Here we follow computed changes to a nanobody, numbered sequentially along each chain, against a DNA-binding transcriptional regulator of the MarR family from Hyphomicrobiales.

Target sequence: MTSTPDDAAVSAWVALARAYRLAFATFEARLKAENLPPMAWYDALWELEKAGEAGLRPFELEQAMLFEQYNLSRLVERLARAGLVERCPCPEDRRGQVLSITAEGKATRARMWRVYGAALAETIGGRLDDGELRLLADLLRKLG

Starting nanobody sequence: EVQLVESGGGLVQAGGSLRLSCVASGIILSDNAMAWYRQPPGNERDWVATILDEYTLYADSVKGRFTVSRDNAKNTLYLQMNSLEPEDTATYYCWDTENKIWGQGTLVTVSS

Predicted complex (target, then binder):
């Protein structure tokens, strides 16, 4: 006897995967059209902004980010080169670093949000009414 | 040895345009993240724009009015400033984010 997933479970999974892929691609395209950095930069900057002056160590940043990163070290390097993130020595580990957002980083995150947020409102927000959006969010929270 | 020299500043009427240039020597400008800052009279330097690779980043106060660009053949960074307002009056500085080098500055005065 084998356990076979319900047709509804398979259908829900495929719909979720497709919706995520389409929405994410739209957000990236809108940022690119404005010569803004990709979504991964927004993700990192937002997490560092929430952490405030305390900052985050690279491992903590990786765990907090919404989107998986192939190479977090490269992302951090680019953010630091752009002046959006500072690296400071970690007090407890001389070989480690604490990452914090700069004023330029906060301004860039806010600018990126206006583009990304508008795209979100036009895609997901424009295709479902408020009741459907609340229900969708509630249902997805049961999965993770 | 690494030097950044700004030019193109001057007096302009509100609504007008200027293009600032920053000529670099001692570095290959396209290899570095480059930025523009400005210092209004009696105030601290404020970030204006950064260019890194294909990305261009701007402060909210200049959104849609200013454009940062570069010409790699001339090793020159540009700031195109349109729809200038009196609040844009400042000394504008070129900044090499990686070498931490400032240019000498060029004064922009916008009259009402």
């Amino acid at each position: 006897m084998t356990s076979t997933p319900d047709d509804a479970a398979v259908s829900a999974w495929v719909a979720l995967a497709r919706a995520y892929r389409l929405a994410f691609a739209t957000f990236e395209a809108r940022l690119k059209a404005e010569n803004l950095p990709p979504m991964a930069w927004y993700d990192a900057l937002w997490e560092l902004e929430k952490a405030g002056e305390a900052g985050l160590r690279p491992f903590e940043l990786e765990q907090a980010m919404l989107f998986e990163q192939y190479n977090l070290s490269r992302l951090v390097e680019r953010l630091a080169r752009a002046g959006l993130v500072e690296r400071c020595p970690c007090p407890e580990d001389r070989r480690g670093q604490v990452l914090s957002i700069t004023a330029e980083g906060k301004a860039t995150r806010a600018r990126m949000w206006r583009v990304y947020g508008a795209a979100l409102a036009e895609t997901i927000g424009g295709r479902l009414d408020d009741g459907e959006l609340r229900l969708l969010a509630d249902l997805l929270r049961k999965l993770g | 040895e690494v030097q950044l020299v700004e030019s193109g500043g001057g007096l302009v009427q509100a609504g007008g345009s200027l293009r600032l240039s920053c000529v670099a020597s001692g570095i290959i400008l396209s290899d570095n993240a480059m930025a523009w800052y400005r210092q209004p009279p009696g105030n601290e330097r404020d970030w204006v724009a950064t260019i890194l690779d294909e990305y261009t980043l701007y402060a909210d106060s200049v959104k849609g009015r200013f454009t940062v660009s570069r010409d790699n053949a001339k090793n020159t960074l540009y700031l195109q400033m349109n729809s200038l307002e009196p609040e844009d009056t400042a000394t504008y500085y070129c900044w090499d984010t990686e070498n931490k080098i400032w240019g000498q500055g060029t004064l922009v005065t916008v009259s009402s």

The complexes were modelled and each change's effect on binding was predicted by scoring those models; nothing here, structure or outcome, was measured.

## Mutant 1: positions 33 and 53

This mutant combined alanine 33 to glycine, in CDR1, with aspartate 53 to glutamate, in CDR2. In the parent sequence, Ala33 lightly touched the target's Arg81 and Ala82, while Asp53 formed a salt bridge with the target's Arg78.

The pair was computed to be strongly favorable, and it became the new parent sequence. Glu53 kept the salt bridge, and Gly33 still brushed Arg81. Nearby, the binder's Thr50 now packed on Ala82, Leu52 on Arg78, and Thr56 hydrogen-bonded to Asn35. Glycine's small size may have allowed a closer fit, but the pair doesn't divide the credit.

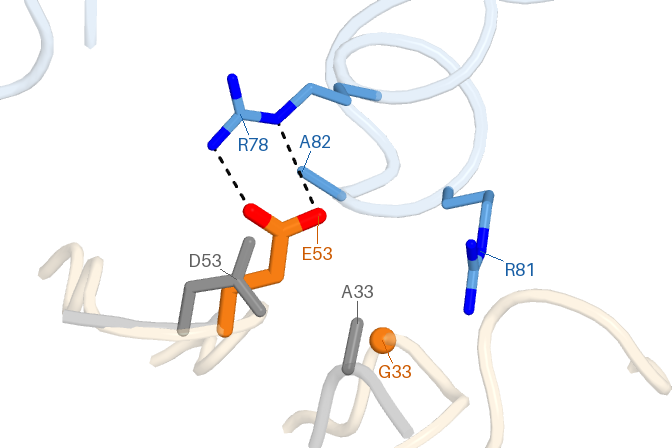
Alanine 33 to glycine and aspartate 53 to glutamate near the target's Arg78, Arg81 and Ala82, with old side chains gray, new ones orange and target residues blue. These views use one predicted model apiece and draw its polar contacts as dashes; the text counts only contacts that most of the models share.

## Mutant 2: positions 57 and 97

Next came leucine 57 to valine, in CDR2, with threonine 97 to asparagine, in CDR3. Leu57 had packed on the target's Pro37, Leu84 and Thr108. The side chain of Thr97 had hydrogen-bonded to the backbone of Arg81.

The calculation strongly disfavored this mutant, so the parent sequence stood. Neither new residue could be placed reliably. Valine branches closer to the backbone than leucine, so it may have filled the same space poorly, though the blame can't be assigned to one change.

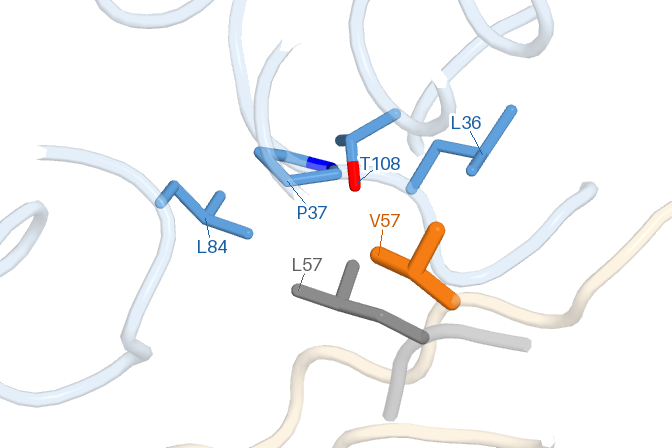
Leucine 57 to valine, shown with the target's Leu36, Pro37, Leu84 and Thr108.

## Mutant 3: positions 31 and 53

Here aspartate 31 to serine, in CDR1, joined glutamate 53 to serine. Asp31 had used its backbone to hydrogen-bond with the target's Arg81, and Glu53 held the salt bridge to Arg78.

The result was computed to be strongly unfavorable, and the parent sequence was kept. The model was unsure where either serine sat. The likely problem is charge: two acidic side chains were removed from a region rich in arginine.

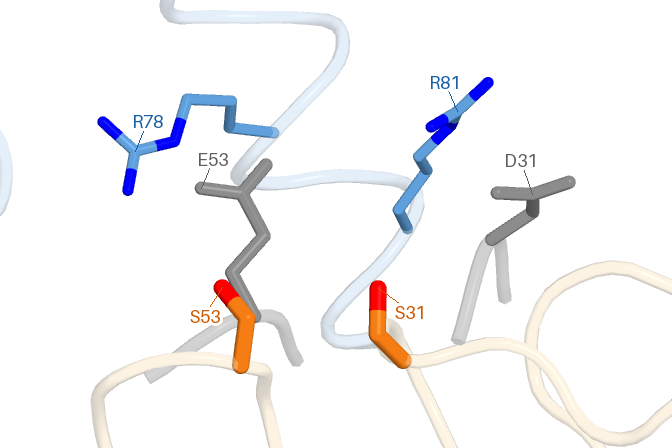
Aspartate 31 to serine and glutamate 53 to serine, with the target's Arg78 and Arg81.

## Mutant 4: positions 33 and 55

The changes were glycine 33 to tryptophan and, in CDR2, tyrosine 55 to methionine. Gly33 made only slight contact with Arg81. Tyr55 packed on the target's Pro37, Pro38 and Trp41.

Together they were strongly disfavored by the calculation, leaving the parent sequence in place. No dependable position emerged for either new side chain. Tryptophan's bulk or the loss of tyrosine's aromatic ring could be responsible; this mutant can't separate them.

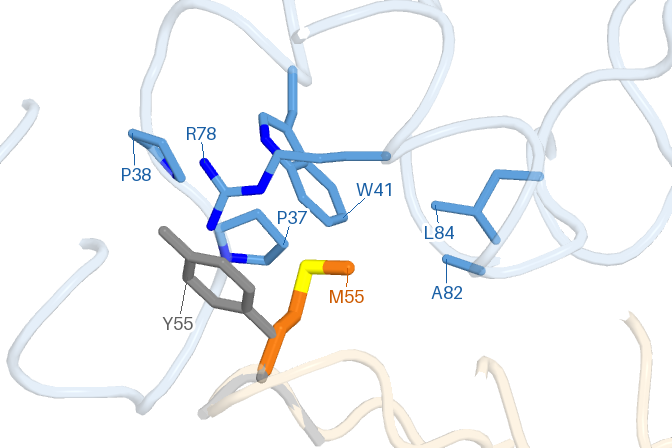
Tyrosine 55 to methionine, laid onto the parent's pose, beside target residues including Pro37, Pro38 and Trp41.

## Mutant 5: positions 31 and 56

Aspartate 31 to valine was paired with threonine 56 to aspartate, in CDR2. Before the changes, the backbone of Asp31 bonded to Arg81, and Thr56 hydrogen-bonded to the target's Asn35.

This too was computed to be strongly unfavorable, and the parent sequence remained. Val31 held no steady contact, and Asp56 only grazed Asn35. Leu52 gained Trp41 and Tyr55 gained Leu36, but Thr50 lost Ala82, and Leu52 lost both Arg78 and Arg81. Losing two hydrogen bonds plausibly contributed.

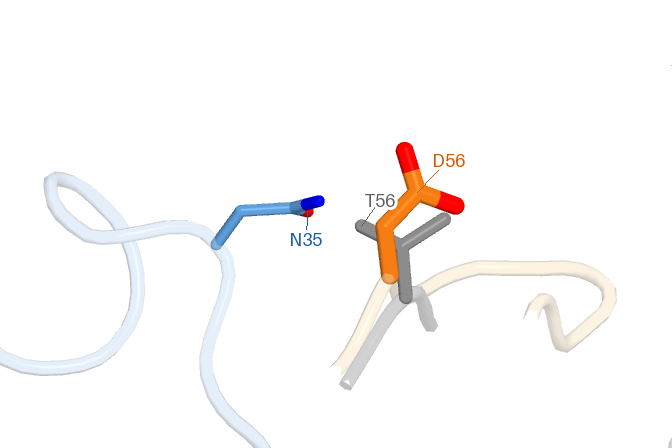
Threonine 56 to aspartate, with the target's Asn35.

## Mutant 6: positions 52 and 54

Two CDR2 changes came next: leucine 52 to glutamate and glutamate 54 to tyrosine. Leu52 had packed on the target's Arg78, Arg81 and Ala82, while Glu54 lightly touched Asn35 and Arg78.

The calculation strongly disfavored the combination, and the parent sequence carried on. Neither replacement had a well-defined position. Glutamate might seem welcome beside arginines, but it is a poor substitute for leucine's nonpolar packing, which may explain part of the loss.

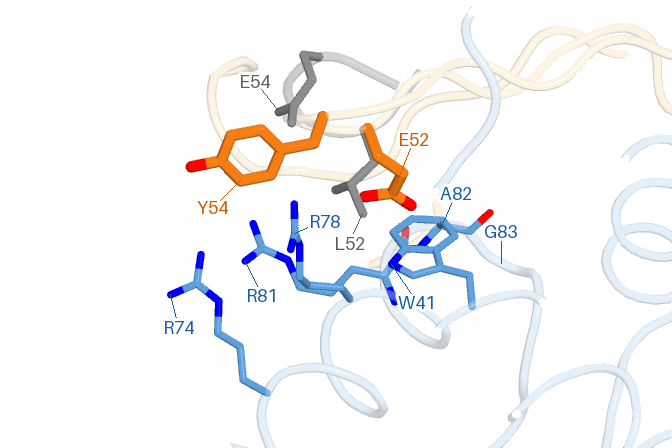
Leucine 52 to glutamate and glutamate 54 to tyrosine, laid onto the parent's pose, near target residues including Arg78, Arg81 and Ala82.

## Mutant 7: positions 53 and 56

This mutant carried glutamate 53 to threonine and threonine 56 to tyrosine. At stake were the salt bridge from Glu53 to Arg78 and the hydrogen bond from Thr56 to Asn35.

It was computed to be strongly unfavorable; the parent sequence was unchanged. The placement of both new side chains was uncertain. Threonine is neutral, so it can't replace the salt bridge, although the much larger Tyr56 may also have done harm.

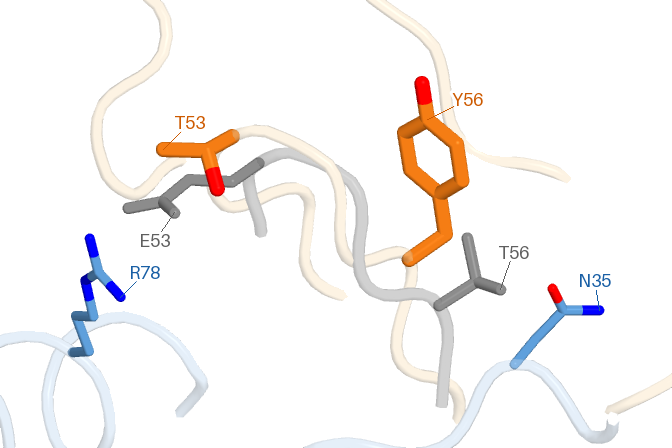
Glutamate 53 to threonine and threonine 56 to tyrosine, with the target's Asn35 and Arg78.

## Mutant 8: positions 53 and 54

Neighboring residues changed together: glutamate 53 to tyrosine and glutamate 54 to leucine. Glu53 made the salt bridge with Arg78, and Glu54 lay close to Asn35 and Arg78 with only light contact.

Again the calculation strongly disfavored the mutant, and we stayed with the parent sequence. The model offered no firm position for Tyr53 or Leu54. Removing both negative charges near Arg78 is a reasonable explanation.

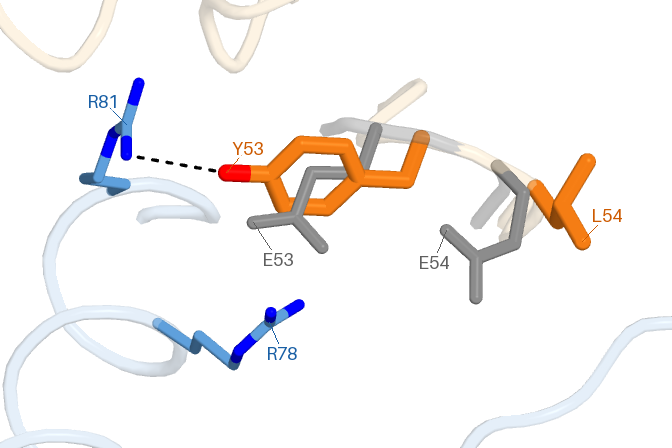
Glutamate 53 to tyrosine and glutamate 54 to leucine, with the target's Arg78 and Arg81.

## Mutant 9: positions 53 and 56

The same two positions as in mutant 7 now received glutamate 53 to serine and threonine 56 to isoleucine. The parent contacts were the salt bridge to Arg78 and the hydrogen bond to Asn35.

The pair was computed to be strongly unfavorable, so the parent sequence held. Ser53 scarcely reached Arg78, while Ile56 bonded backbone to backbone with Asn35. The binder also shifted: Trp47 exchanged Glu104 and Ala107 for Arg111, Leu52 gained Leu84, Tyr55 gained Leu36, and Asp31 lost its bond to Arg81. The missing salt bridge is the simplest suspect.

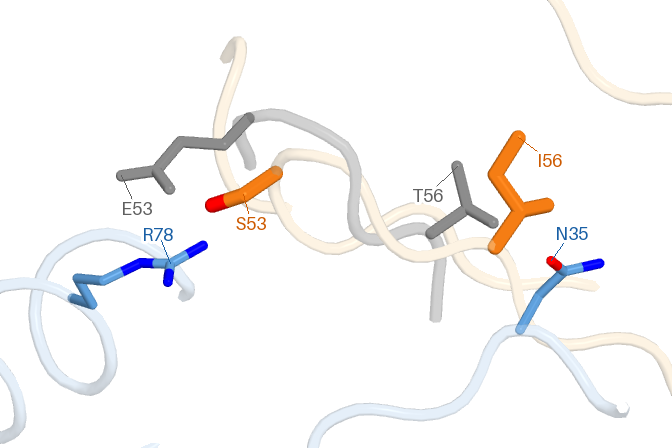
Glutamate 53 to serine and threonine 56 to isoleucine, with the target's Asn35 and Arg78.

## Mutant 10: positions 31 and 33

In CDR1, aspartate 31 to glycine accompanied glycine 33 to serine. Asp31 had its backbone hydrogen bond to Arg81, and Gly33 touched the same arginine lightly.

The calculation strongly disfavored these changes, and the parent sequence was retained. Yet Gly31 kept the backbone bond, and the Ser33 side chain gained one to the backbone of Arg81. Elsewhere, Leu52 lost Arg78, Thr56 lost its bond to Asn35, and Thr97 lost its bond to Arg81. Removing the negative charge of Asp31 near Arg81 may have mattered.

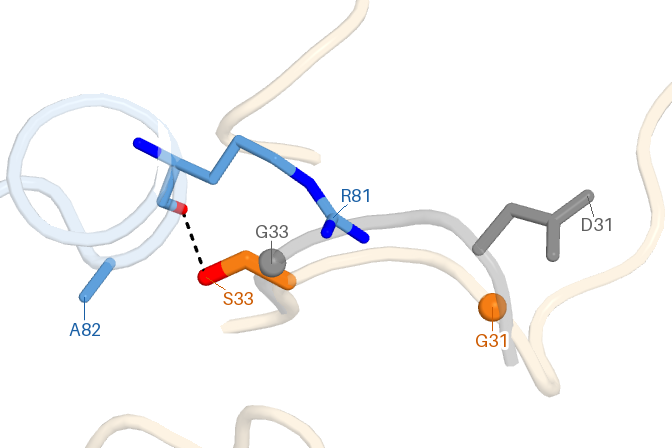
Aspartate 31 to glycine and glycine 33 to serine, with the target's Arg81 and Ala82.

## Mutant 11: position 53

This was a single change, glutamate 53 to glycine, at the residue forming the salt bridge with Arg78.

On its own, it was computed to be strongly unfavorable, and the parent sequence stayed. Gly53 had no lasting target contact, and the hydrogen bond between Thr56 and Asn35 disappeared too. With no side chain, glycine can't offer the negative charge that Arg78 had been meeting.

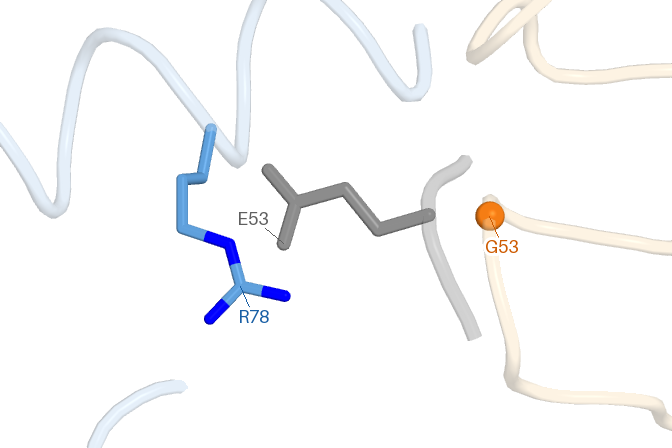
Glutamate 53 to glycine, with the target's Arg78.

## Mutant 12: positions 33 and 50

Glycine 33 to tyrosine was combined with threonine 50 to histidine, in CDR2. Gly33 sat lightly against Arg81, and Thr50 packed on the target's Ala82.

The mutant was strongly disfavored by the calculation; the parent sequence remained. Neither aromatic side chain settled into a credible position. Both replacements are much larger than the originals, so crowding is a likely cause, but either could be at fault.

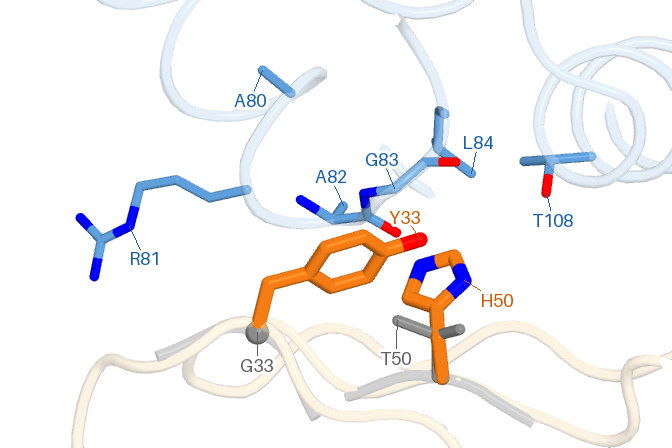
Glycine 33 to tyrosine and threonine 50 to histidine, laid onto the parent's pose, near target residues including Arg81 and Ala82.

## Mutant 13: positions 55 and 97

The changes were tyrosine 55 to arginine and threonine 97 to phenylalanine. Tyr55 packed on Pro37, Pro38 and Trp41, and the side chain of Thr97 bonded to the backbone of Arg81.

They were computed to be strongly unfavorable together, and the parent sequence was kept. Both new residues were poorly resolved in the model. Arginine lacks the aromatic ring that had faced the prolines and tryptophan, though Phe97 may share the blame.

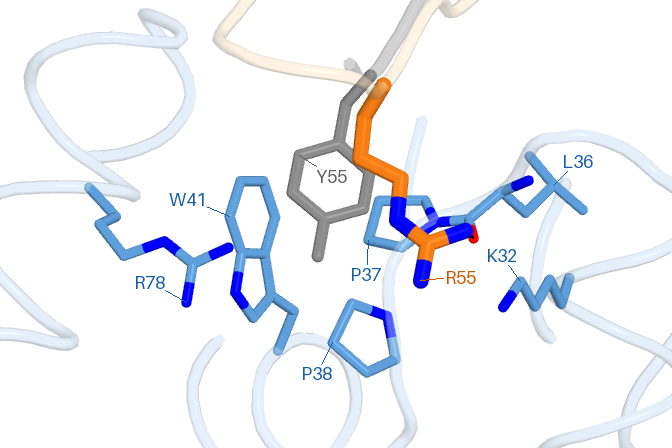
Tyrosine 55 to arginine, with target residues including Pro37, Pro38 and Trp41.

## Mutant 14: position 50

Here threonine 50 to asparagine was made alone. Thr50 had packed on Ala82.

The change was favored by the calculation, a plain gain, and gave us a new parent sequence. Asn50 hydrogen-bonded to the target's Glu104 and Arg111. The binder shifted as well: Asn32 bonded to Arg81, Gly33 joined that arginine backbone to backbone, and Trp47 moved from Glu104 and Ala107 to Arg111, while Asp31 lost its bond to Arg81. A polar amide suits these charged neighbors.

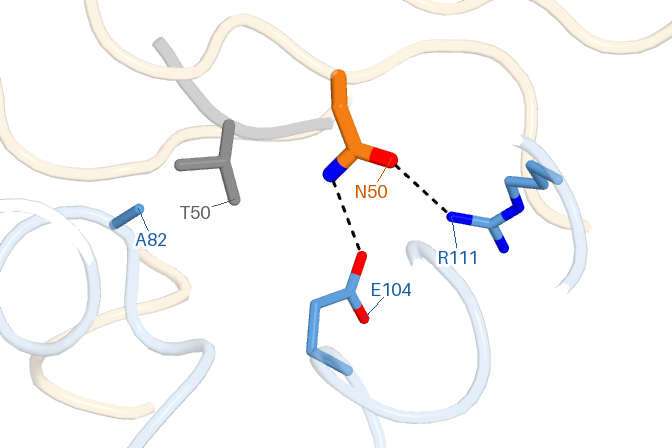
Threonine 50 to asparagine, with the target's Ala82, Glu104 and Arg111.

## Mutant 15: positions 55 and 57

On this parent, tyrosine 55 to lysine was paired with leucine 57 to isoleucine. Tyr55 now packed on Asn35, Leu36, Pro37, Pro38 and Trp41; Leu57 packed on Leu36 and Arg111.

The calculation strongly disfavored the pair, and the parent sequence stood. Neither new side chain had a trustworthy position. Lysine gives up the aromatic ring, a probable loss here, while the part played by isoleucine stays unclear.

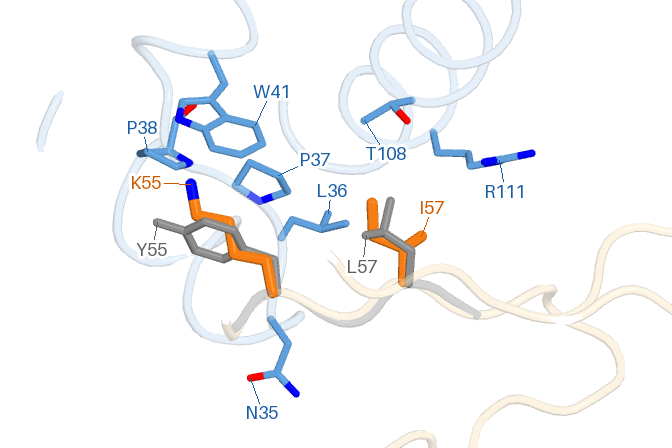
Tyrosine 55 to lysine and leucine 57 to isoleucine, laid onto the parent's pose, near target residues including Leu36, Pro37, Pro38, Trp41 and Arg111.

## Mutant 16: positions 97 and 98

Two CDR3 changes followed: threonine 97 to asparagine and glutamate 98 to histidine. Thr97 packed on the target's Gly83 and Glu104, and Glu98 packed on Arg81.

Together they were computed to be favorable, again a plain gain, and became the parent sequence. The Asn97 side chain bonded to the backbone of Ala82. That of His98 bonded to the backbone of Ala80 while still packing on Arg81. Tyr37 lost its bond to Glu104. The new polar contacts may explain the gain, but the two changes weren't separated.

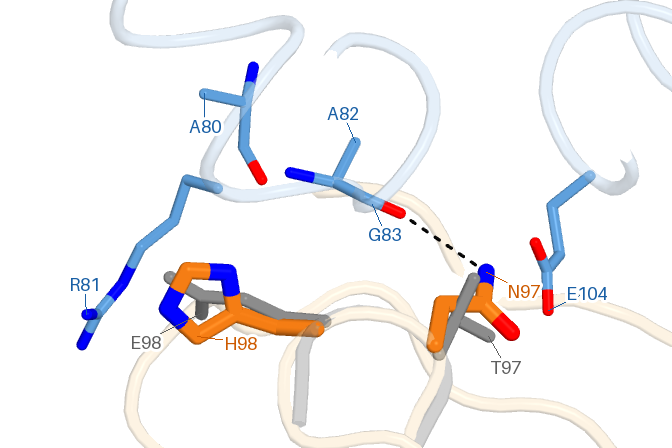
Threonine 97 to asparagine and glutamate 98 to histidine, with the target's Ala80, Arg81, Ala82, Gly83 and Glu104.

## Mutant 17: positions 32 and 53

Asparagine 32 to serine, in CDR1, was joined by glutamate 53 to tyrosine. Asn32 hydrogen-bonded to Arg81; Glu53 packed on Trp41 and held its salt bridge to Arg78.

The mutant was disfavored by the calculation, plainly but less severely than the earlier mutants that changed Glu53. The parent sequence remained. Ser32 hardly met Arg81. Tyr53 packed on Trp41 and Arg78, and its side chain bonded to the backbone of Arg78. Glu54 formed a salt bridge with Arg78, which may have softened the loss of Glu53. Meanwhile, Gly33 lost its bond to Arg81 and Leu52 its packing on Ala82.

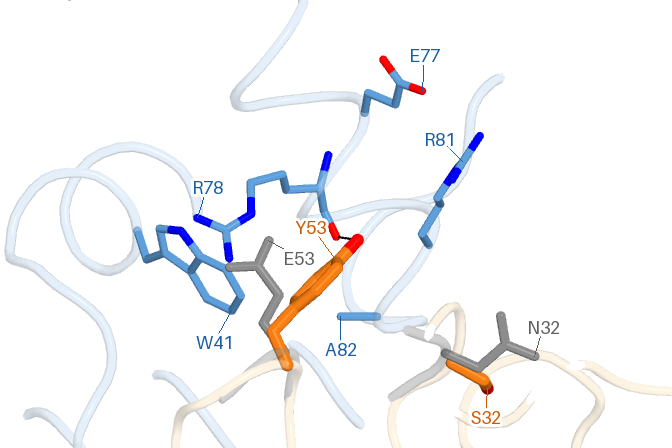
Asparagine 32 to serine and glutamate 53 to tyrosine, with target residues including Trp41, Arg78 and Arg81.

## Mutant 18: position 97

The change was asparagine 97 to leucine, alone. Asn97 had its side-chain hydrogen bond to the backbone of Ala82.

The calculation found it essentially neutral, so the parent sequence was retained. Leu97 packed on Glu104 instead, and Ser30 lost a hydrogen bond to Arg81. Packing may have offset the lost polar contacts, but the contacts alone don't settle it.

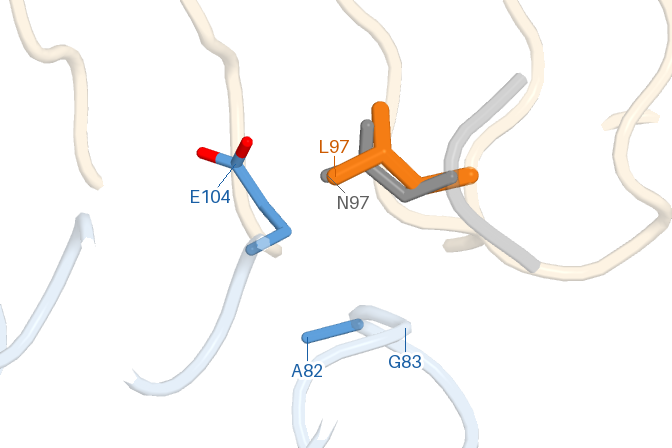
Asparagine 97 to leucine, with the target's Ala82, Gly83 and Glu104.

## The final sequence

The best sequence overall was the parent left by mutant 16. It carries Gly33, Asn50, Glu53, Asn97 and His98, and is predicted to be far better than the start.

Final nanobody sequence: EVQLVESGGGLVQAGGSLRLSCVASGIILSDNGMAWYRQPPGNERDWVANILEEYTLYADSVKGRFTVSRDNAKNTLYLQMNSLEPEDTATYYCWDNHNKIWGQGTLVTVSS

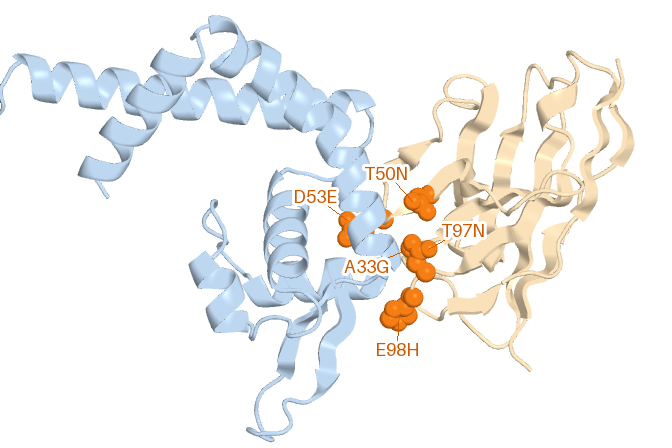
The whole final complex, with the target pale blue, the binder pale orange and the side chains that differ from the start as orange spheres.

## What this target wants from a binder

The predictions favor an acidic residue at binder position 53, facing the target's Arg78. Glycine alone was strongly disfavored there, and serine, threonine and tyrosine also fared poorly in pairs. Whether glutamate beats aspartate was never isolated.

At 55, keep tyrosine against Leu36, Pro37, Pro38 and Trp41; methionine, arginine and lysine all appeared in disfavored pairs. Leucine is the safer choice at 52 and 57, where glutamate and branched valine or isoleucine, respectively, came with losses.

Asparagine at 50 has the clearest support, having been favored alone beside Glu104 and Arg111. Around Arg81, the predictions favor small glycine at 33, with Asp31 and Asn32 retained. Threonine at 56 is also best left alone, though the evidence at these four positions comes from paired changes.

In CDR3, Asn97 and His98 were favored together, but leucine served about as well at 97. Above all, avoid removing the acid facing Arg78, trading the aromatic ring at 55 for a flexible chain, or forcing bulk into position 33.